Interface edits to a nanobody against a glutathione S-transferase N-terminal domain-containing protein

The starting design is a 123-residue nanobody modelled with all three CDR loops against its target, a glutathione S-transferase N-terminal domain-containing protein from Sphingomonadaceae. All structures and binding outcomes here are computed predictions, not laboratory measurements.

Target sequence: MNMSEFRPVLYLKASCPFCLKVAAFLCEADLLDGCDMREFWPGDEREQPIRAELAAHLETVTLPAMQYAPDAYMTESDAIIQHFAEQSGIDPDALPFFQYVVSGPMRRMREQFMEIRRLSQEAVPVA

Starting design: EVQLVESGGGLVQPGGSLRLSCAASGFDLQYYLMSWVRQAPGKGLEWIGRIKTGGSTNYNPSLESLVTISRDNSKNTLYLQMNSLRAEDTATYYCARDYDFPFDGGVFLFEYWGQGTTVTVSS

The two are predicted to dock like this:
């Protein structure tokens, strides 16, 4: 199948900041209309079927994920963004809203996650 | 609701072996990344290893020769096999469901934890 003819399927977990990053890029790049979006909330009826599908094709199931060709799947938000950037010729670094999101709120959120991880490694877990 | 219940801890002699179990409910564990973590008295958390969705495993290099992680998807149960146990392996052992975020090197950012099961290695 020609890659340009296949309509990618994006798998998104609600409240996931890395899923937001992919969506923000695609929205500003005007590429959303070329994708099928499948989203689940943690614990809803869509979660198990989506994870089961991804598990059949991926050794490690994380979100966001994408089917970019028949039987071809990938993960990692930056890799997904790069995939679309290479096909479209759109430079993510040239998109001002995307760069605002990545260099501001997303960067701060990532720093906070890393600090929480560091503190958890130093503390006794309470169940 | 998501629950993880560890069992199989107890007193064991040095050089002995033990298999810990983690019964999962509220989700199908085969579709998630699952880890074992331990905490010795007075020490911080130490990551032991992970089983990936596809069934392959990663281990803390310092423990790799001593441990094996497996699962039984039909029983929704995760296992930790420990061999050649030493006094320093005395700890509370937890199973945990990993976040499915792509965090570099951060193998123990976990969204759900069990209550733990205590292993004491003593003669």
């Amino acid at each position: 199948m020609n890659m340009s003819e296949f309509r990618p399927v994006l798998y998104l977990k609600a409240s996931c900041p890395f899923c937001l990053k992919v969506a923000a890029f695609l929205c500003e790049a005007d590429l959303l209309d070329g994708c099928d979006m499948r989203e689940f909330w943690p614990g809803d009826e869509r979660e198990q079927p989506i994870r089961a599908e991804l598990a059949a094709h991926l050794e490690t199931v994380t979100l966001p994920a994408m089917q970019y060709a028949p039987d071809a799947y990938m993960t990692e938000s930056d890799a997904i963004i790069q995939h679309f950037a290479e096909q479209s010729g759109i430079d993510p670094d040239a998109l001002p809203f995307f760069q605002y999101v990545v260099s501001g709120p997303m960067r701060r959120m990532r720093e906070q996650f890393m600090e929480i991880r560091r503190l958890s490694q130093e503390a006794v877990p309470v169940a | 609701e998501v629950q993880l219940v560890e069992s199989g801890g107890g007193l064991v002699q040095p050089g002995g072996s033990l298999r810990l179990s983690c019964a999962a409910s509220g989700f199908d564990l085969q579709y998630y990344l699952m880890s074992w973590v331990r905490q010795a008295p007075g020490k911080g958390l130490e990551w032991i290893g992970r089983i990936k969705t596809g069934g392959s495993t990663n281990y803390n290099p310092s423990l790799e020769s001593l441990v094996t992680i497996s699962r039984d998807n039909s029983k929704n149960t995760l296992y930790l096999q420990m061999n050649s146990l030493r006094a320093e392996d005395t700890a509370t052992y937890y199973c945990a469901r990993d976040y499915d975020f792509p965090f570099d090197g951060g193998v123990f950012l976990f969204e759900y934890w069990g209550q733990g099961t205590t292993v004491t290695v003593s003669s």

Residues are numbered sequentially along each chain, not by an antibody scheme. In CDR1, Y31 and Y32 lie against the target helix spanning E47 to A55, and L33 touches target T60. In CDR2, T53 and G54 hydrogen-bond to the target's backbone at V61 and E59. In CDR3, D100 forms salt bridges with target K13 and R51, while F101, P102, F103 and L109 gather around target F18 and F113.

The first mutant combines G54P and S56L in CDR2. G54 shares a backbone hydrogen bond with target E59, which S56 only grazes. The pair is predicted to be harmful, and the starting design remains the running best. The mutant cannot be placed reliably on the target. Proline lacks an amide hydrogen and restricts the backbone, which may disrupt the bond, but the leucine could also contribute.

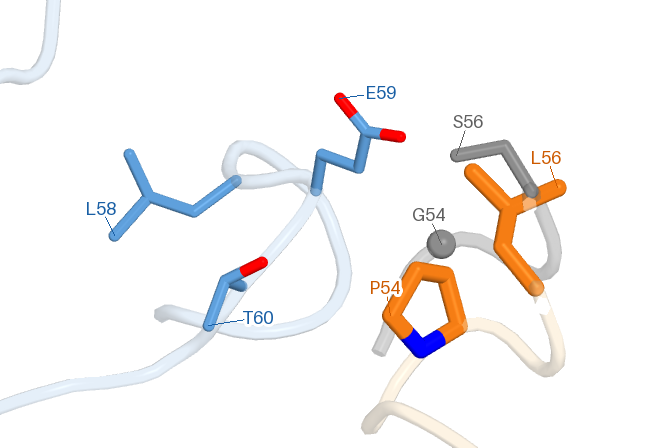
G54P and S56L near target L58, E59 and T60, with old side chains in gray, new ones in orange and target residues in blue. Here and below, any dashes link polar atoms that lie close in one sampled model; only those that persist from model to model count as bonds in the text.

T53Q replaces a CDR2 threonine that touches target V61 and hydrogen-bonds to its backbone. This edit is predicted to be very helpful, and the mutant becomes the running best. Q53 keeps those interactions and adds a backbone hydrogen bond with target E59, while binder Y31 gains contact with target Q48. Because the added bond joins main-chain atoms, glutamine probably helps by settling CDR2 more snugly along the target loop.

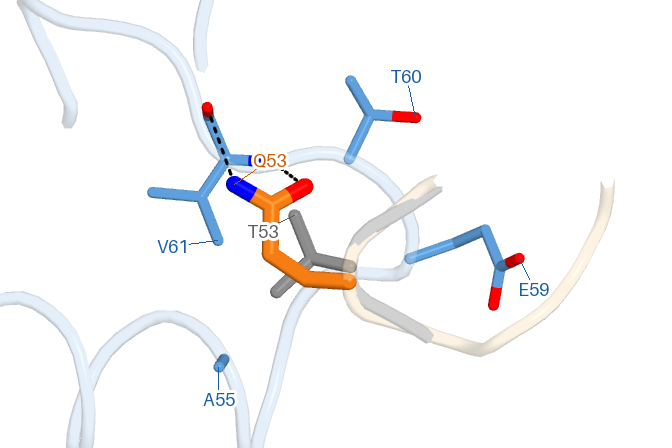
T53Q with target A55, E59, T60 and V61.

Y31W enlarges the CDR1 ring that rests on target Q48, R51, A52 and A55. The change is predicted to be harmful and is dropped. Tryptophan touches the same residues, but the salt bridge between binder E111 and target K13 disappears. The larger ring may shift the binder enough to cost an interaction elsewhere.

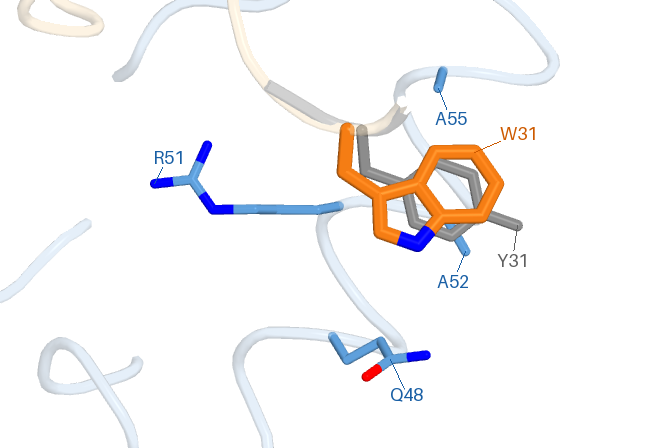
Y31W beside target Q48, R51, A52 and A55.

The next mutant pairs Y31A, at that same helix contact, with P102L in CDR3, where the proline lightly brushes target L63 and E76. Together they are predicted to be very harmful, so the running best stands. No dependable binding arrangement emerges. Removing the ring from the helix is a plausible cause, although this mutant alone cannot separate the two edits.

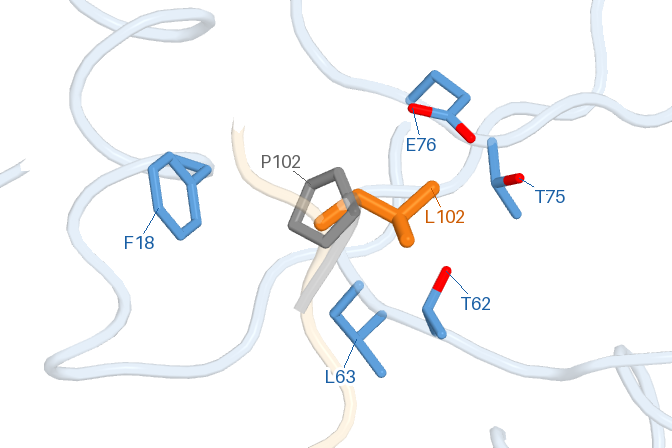
P102L among target F18, T62, L63, T75 and E76.

G54L adds a side chain to the CDR2 glycine whose backbone bonds with target E59. It is predicted to be strongly harmful and is discarded. The binder's position becomes uncertain, as it does in the mutant containing G54P. Both results suggest that this turn needs glycine's small size or its unusual freedom of backbone angles.

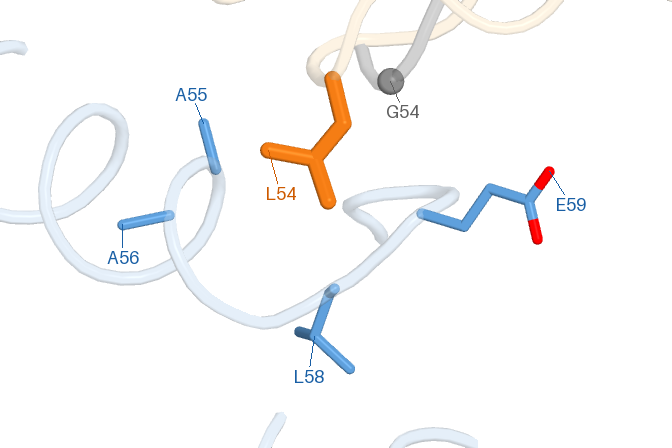
G54L next to target A55, A56, L58 and E59.

P102L is next combined with V107G, both in CDR3. The proline has only marginal contact with target L63 and E76, and the valine leans on target R117. The combination is predicted to be helpful, and both edits join T53Q in the running best. L102 just reaches target T62, and G107 has no lasting contact. The gains lie elsewhere: binder F103 meets target M114, the backbone of binder G106 bonds to target R117, and framework G44 forms a backbone bond with target E122. The pair probably lets CDR3 reshape, though neither edit can be credited alone. Leucine's acceptance here also points to Y31A as the likelier problem in the earlier pair.

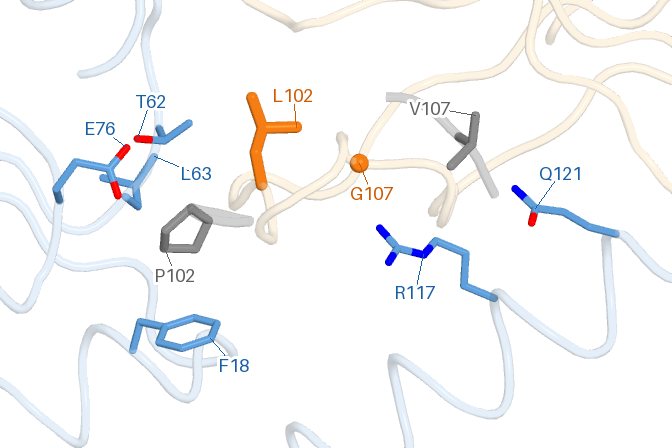
P102L and V107G with target F18, T62, L63, E76, R117 and Q121.

D100L alters the CDR3 aspartate that forms salt bridges with target K13 and R51 and now also lies against target L63, sharing a backbone hydrogen bond with it. Leucine is predicted to be very harmful here and is not kept. The complex has no well-defined geometry, most likely because a hydrocarbon side chain leaves the two positive groups without their acidic partner.

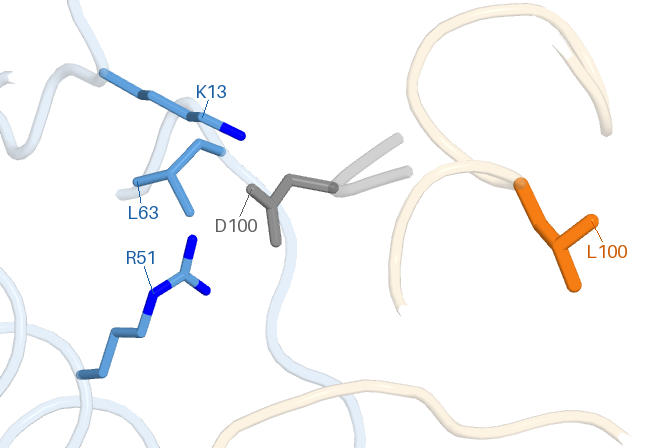
D100L laid onto the earlier design's pose, with target K13, R51 and L63.

F108K and E111W change two other CDR3 residues: F108 contacts target R117, and E111 pairs with target K13. This mutant is predicted to be severely harmful, leaving the running best unchanged. It finds no convincing seat on the target. Lysine would bring a positive charge near an arginine, and tryptophan removes a salt bridge, so either or both could be responsible.

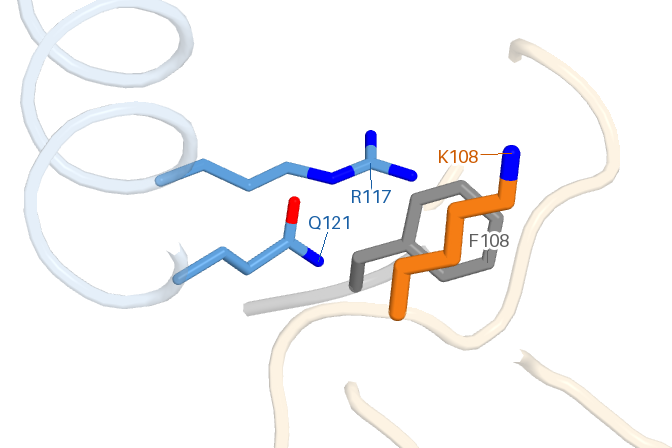
F108K near target R117 and Q121.

K52T shortens a CDR2 lysine that lies against target T60. The edit is predicted to be harmless but brings no clear gain, so lysine stays. T52 still touches T60 and hydrogen-bonds to both the backbone and side chain of target E59, which binder S56 now contacts too. However, binder Q53 loses its backbone bond to E59, so the gains and the loss may cancel.

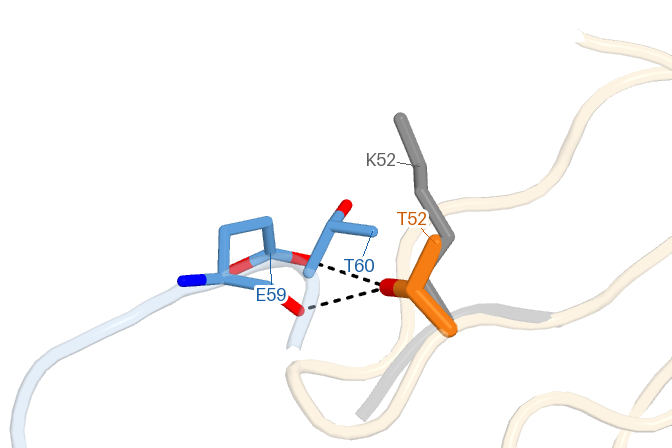
K52T beside target E59 and T60.

L109M exchanges the CDR3 leucine that nestles against target F113 and I116. Methionine is predicted to be harmless, about level with the running best, and is not adopted. It reaches the same residues, suggesting that either flexible hydrophobic side chain suits this patch. Binder F103 loses contact with target M114 and binder G106 loses its bond to target R117, with no evident net cost.

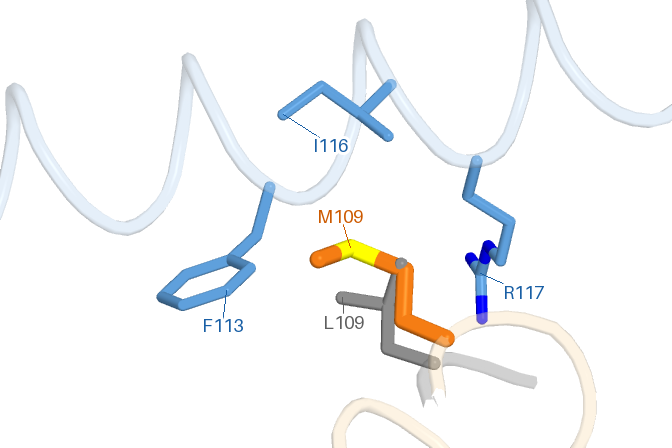
L109M with target F113, I116 and R117.

L33D puts an acid in place of the CDR1 leucine that touches target T60. It is predicted to be highly harmful, and leucine is retained. The mutant has no trustworthy placement. A charged group is probably costly to shield from water at this contact, and nearby target E59 may repel it.

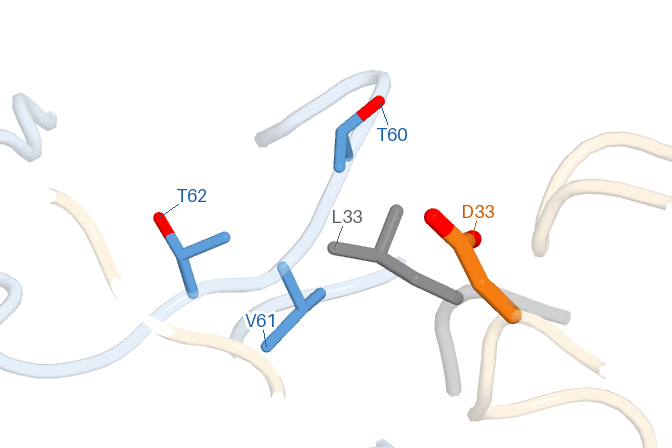
L33D near target T60, V61 and T62.

D100N converts the binder's acidic partner for target K13 and R51 into a neutral amide of nearly the same shape. The substitution is predicted to be very harmful and is set aside. Again the binder cannot be positioned with confidence. Since asparagine preserves size and polarity, this result points more directly than D100L to a need for the negative charge.

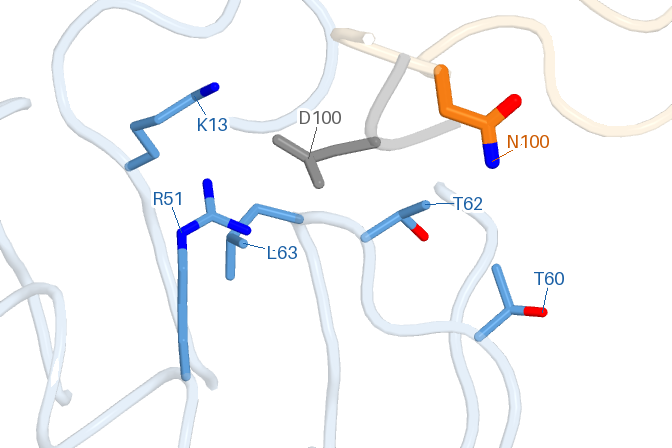
D100N among target K13, R51, T60, T62 and L63.

Y31F removes the hydroxyl from the CDR1 tyrosine lying across target Q48, R51, A52 and A55. Its removal is predicted to be harmless, with essentially no change, and the running best keeps tyrosine. F31 loses contact with Q48 but holds the rest. Taken with the tryptophan and alanine mutants, this suggests that a six-membered ring fits the helix and the hydroxyl matters little.

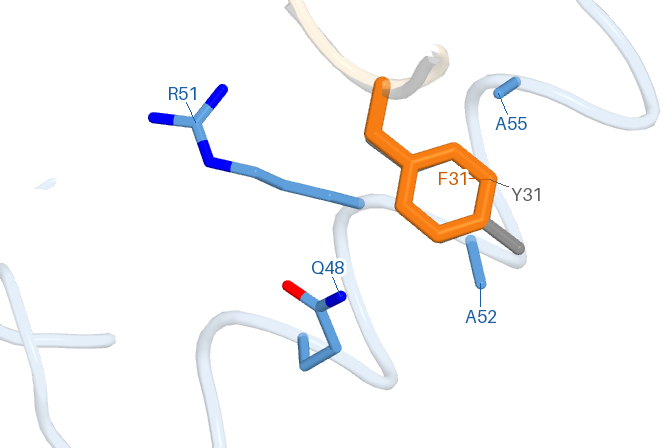
Y31F against target Q48, R51, A52 and A55.

D100I places a branched hydrophobic residue where the binder's aspartate bridges target K13 and R51 and touches L63. Like the other replacements there, it is predicted to be very harmful and is rejected. No reliable complex results. The loss of charge, common to all three, is the simplest explanation.

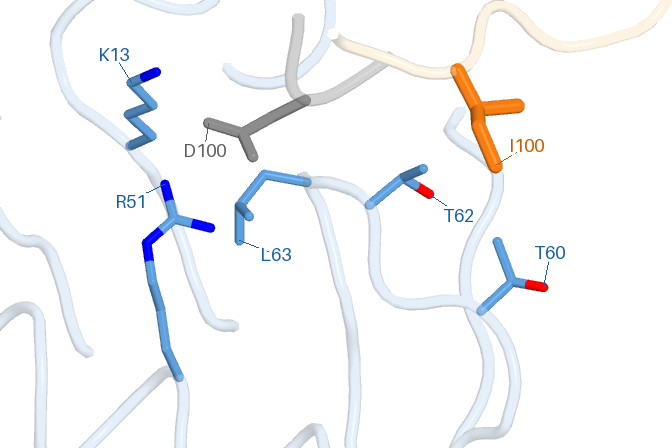
D100I laid onto the earlier design's pose, with target K13, R51, T60, T62 and L63.

Y32V replaces the CDR1 tyrosine that hydrogen-bonds to target E47 and R51 and also rests against R51. Valine is predicted to be strongly harmful, so tyrosine remains. The binding orientation is left unresolved. Valine's side chain cannot hydrogen-bond and is probably too short to cover the arginine, which also serves as a partner for binder D100.

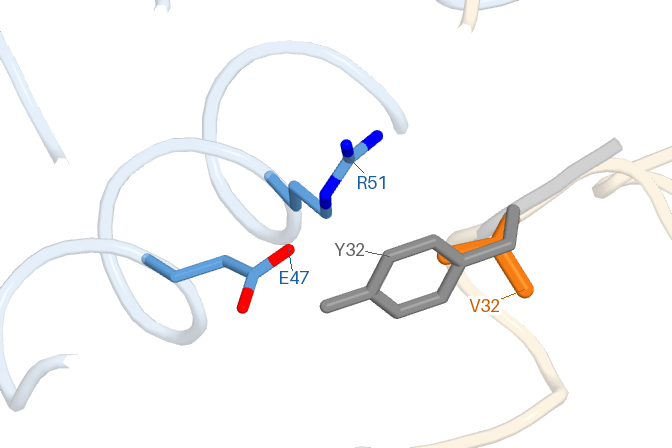
Y32V beside target E47 and R51.

F108L trades the CDR3 ring that lies on target R117 for a smaller aliphatic side chain. This edit is predicted to be helpful and enters the running best. L108 keeps the R117 contact and also reaches target Q121, one helical turn away. Leucine may fit between these long side chains more easily than a rigid ring, without the charge that F108K introduces.

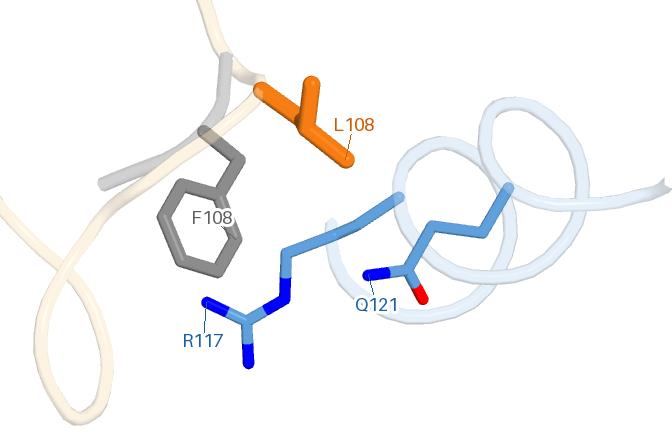
F108L with target R117 and Q121.

Q53F changes the CDR2 glutamine that bonds to the backbone of target E59 and V61 and touches V61. Phenylalanine is predicted to be very harmful, and glutamine is kept. The mutant lacks a credible docked position. Unlike threonine or glutamine, the bulky ring offers no side-chain hydrogen bond, and it may crowd the target loop.

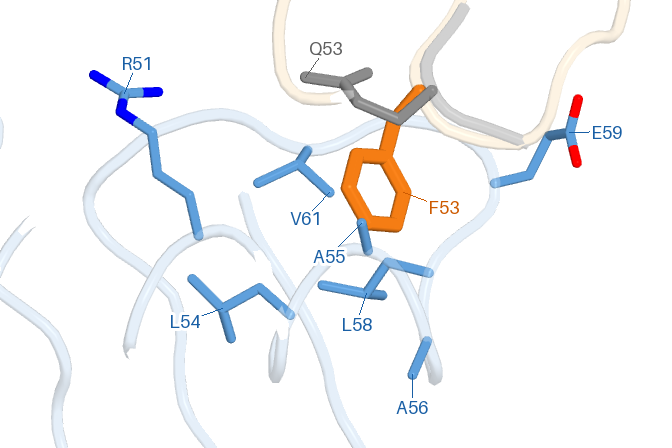
Q53F laid onto the earlier design's pose, with target residues including R51, A55, E59 and V61.

The best design overall carries T53Q, P102L, V107G and F108L. It is predicted to bind far better than the starting design, and its interface is modelled with confidence.

Final design: EVQLVESGGGLVQPGGSLRLSCAASGFDLQYYLMSWVRQAPGKGLEWIGRIKQGGSTNYNPSLESLVTISRDNSKNTLYLQMNSLRAEDTATYYCARDYDFLFDGGGLLFEYWGQGTTVTVSS

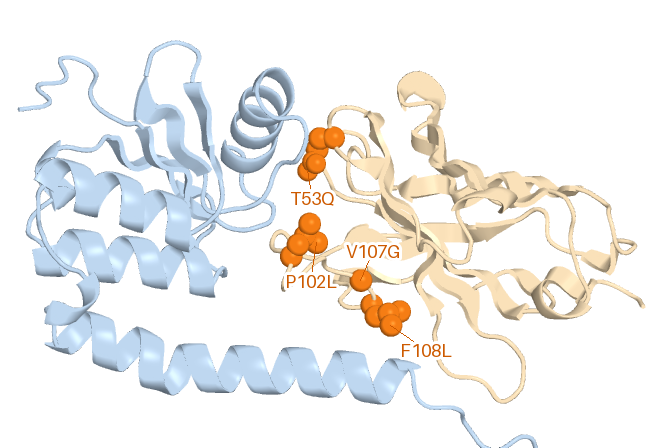
The whole final complex, with the target in pale blue, the binder in pale orange and the side chains that differ from the start as orange spheres.

The predictions favor a binder that answers the target's positive charges with acids. The clearest case is D100, facing target K13 and R51, where even asparagine is a poor substitute. Binder E111 also pairs with target K13, and binder D104 with target R110, although neither is tested alone. In CDR1, the favored residues are tyrosine or phenylalanine at 31 against the helix, a hydrogen-bonding tyrosine at 32, and a nonpolar leucine at 33. Along the target loop from E59 to V61, CDR2 does best with glutamine at 53 and glycine at 54, while position 52 accepts lysine or threonine.

Around target F18 and F113, the modelled interface uses the binder's aromatic F101 and F103, with leucine or methionine at 109. Leucine is preferred to phenylalanine at 108, beside target R117 and Q121, and binder L102 and G107 are favored as a pair. Framework G42, G44 and L45 add backbone bonds to target V124, E122 and S120. The predictions argue against neutralizing binder position 100, charging 33, shrinking 32 to valine, adding bulk at 54, or placing phenylalanine at 53 or tryptophan at 31. Alanine at 31, lysine at 108 and tryptophan at 111 also look unfavorable, though that evidence comes only from paired edits.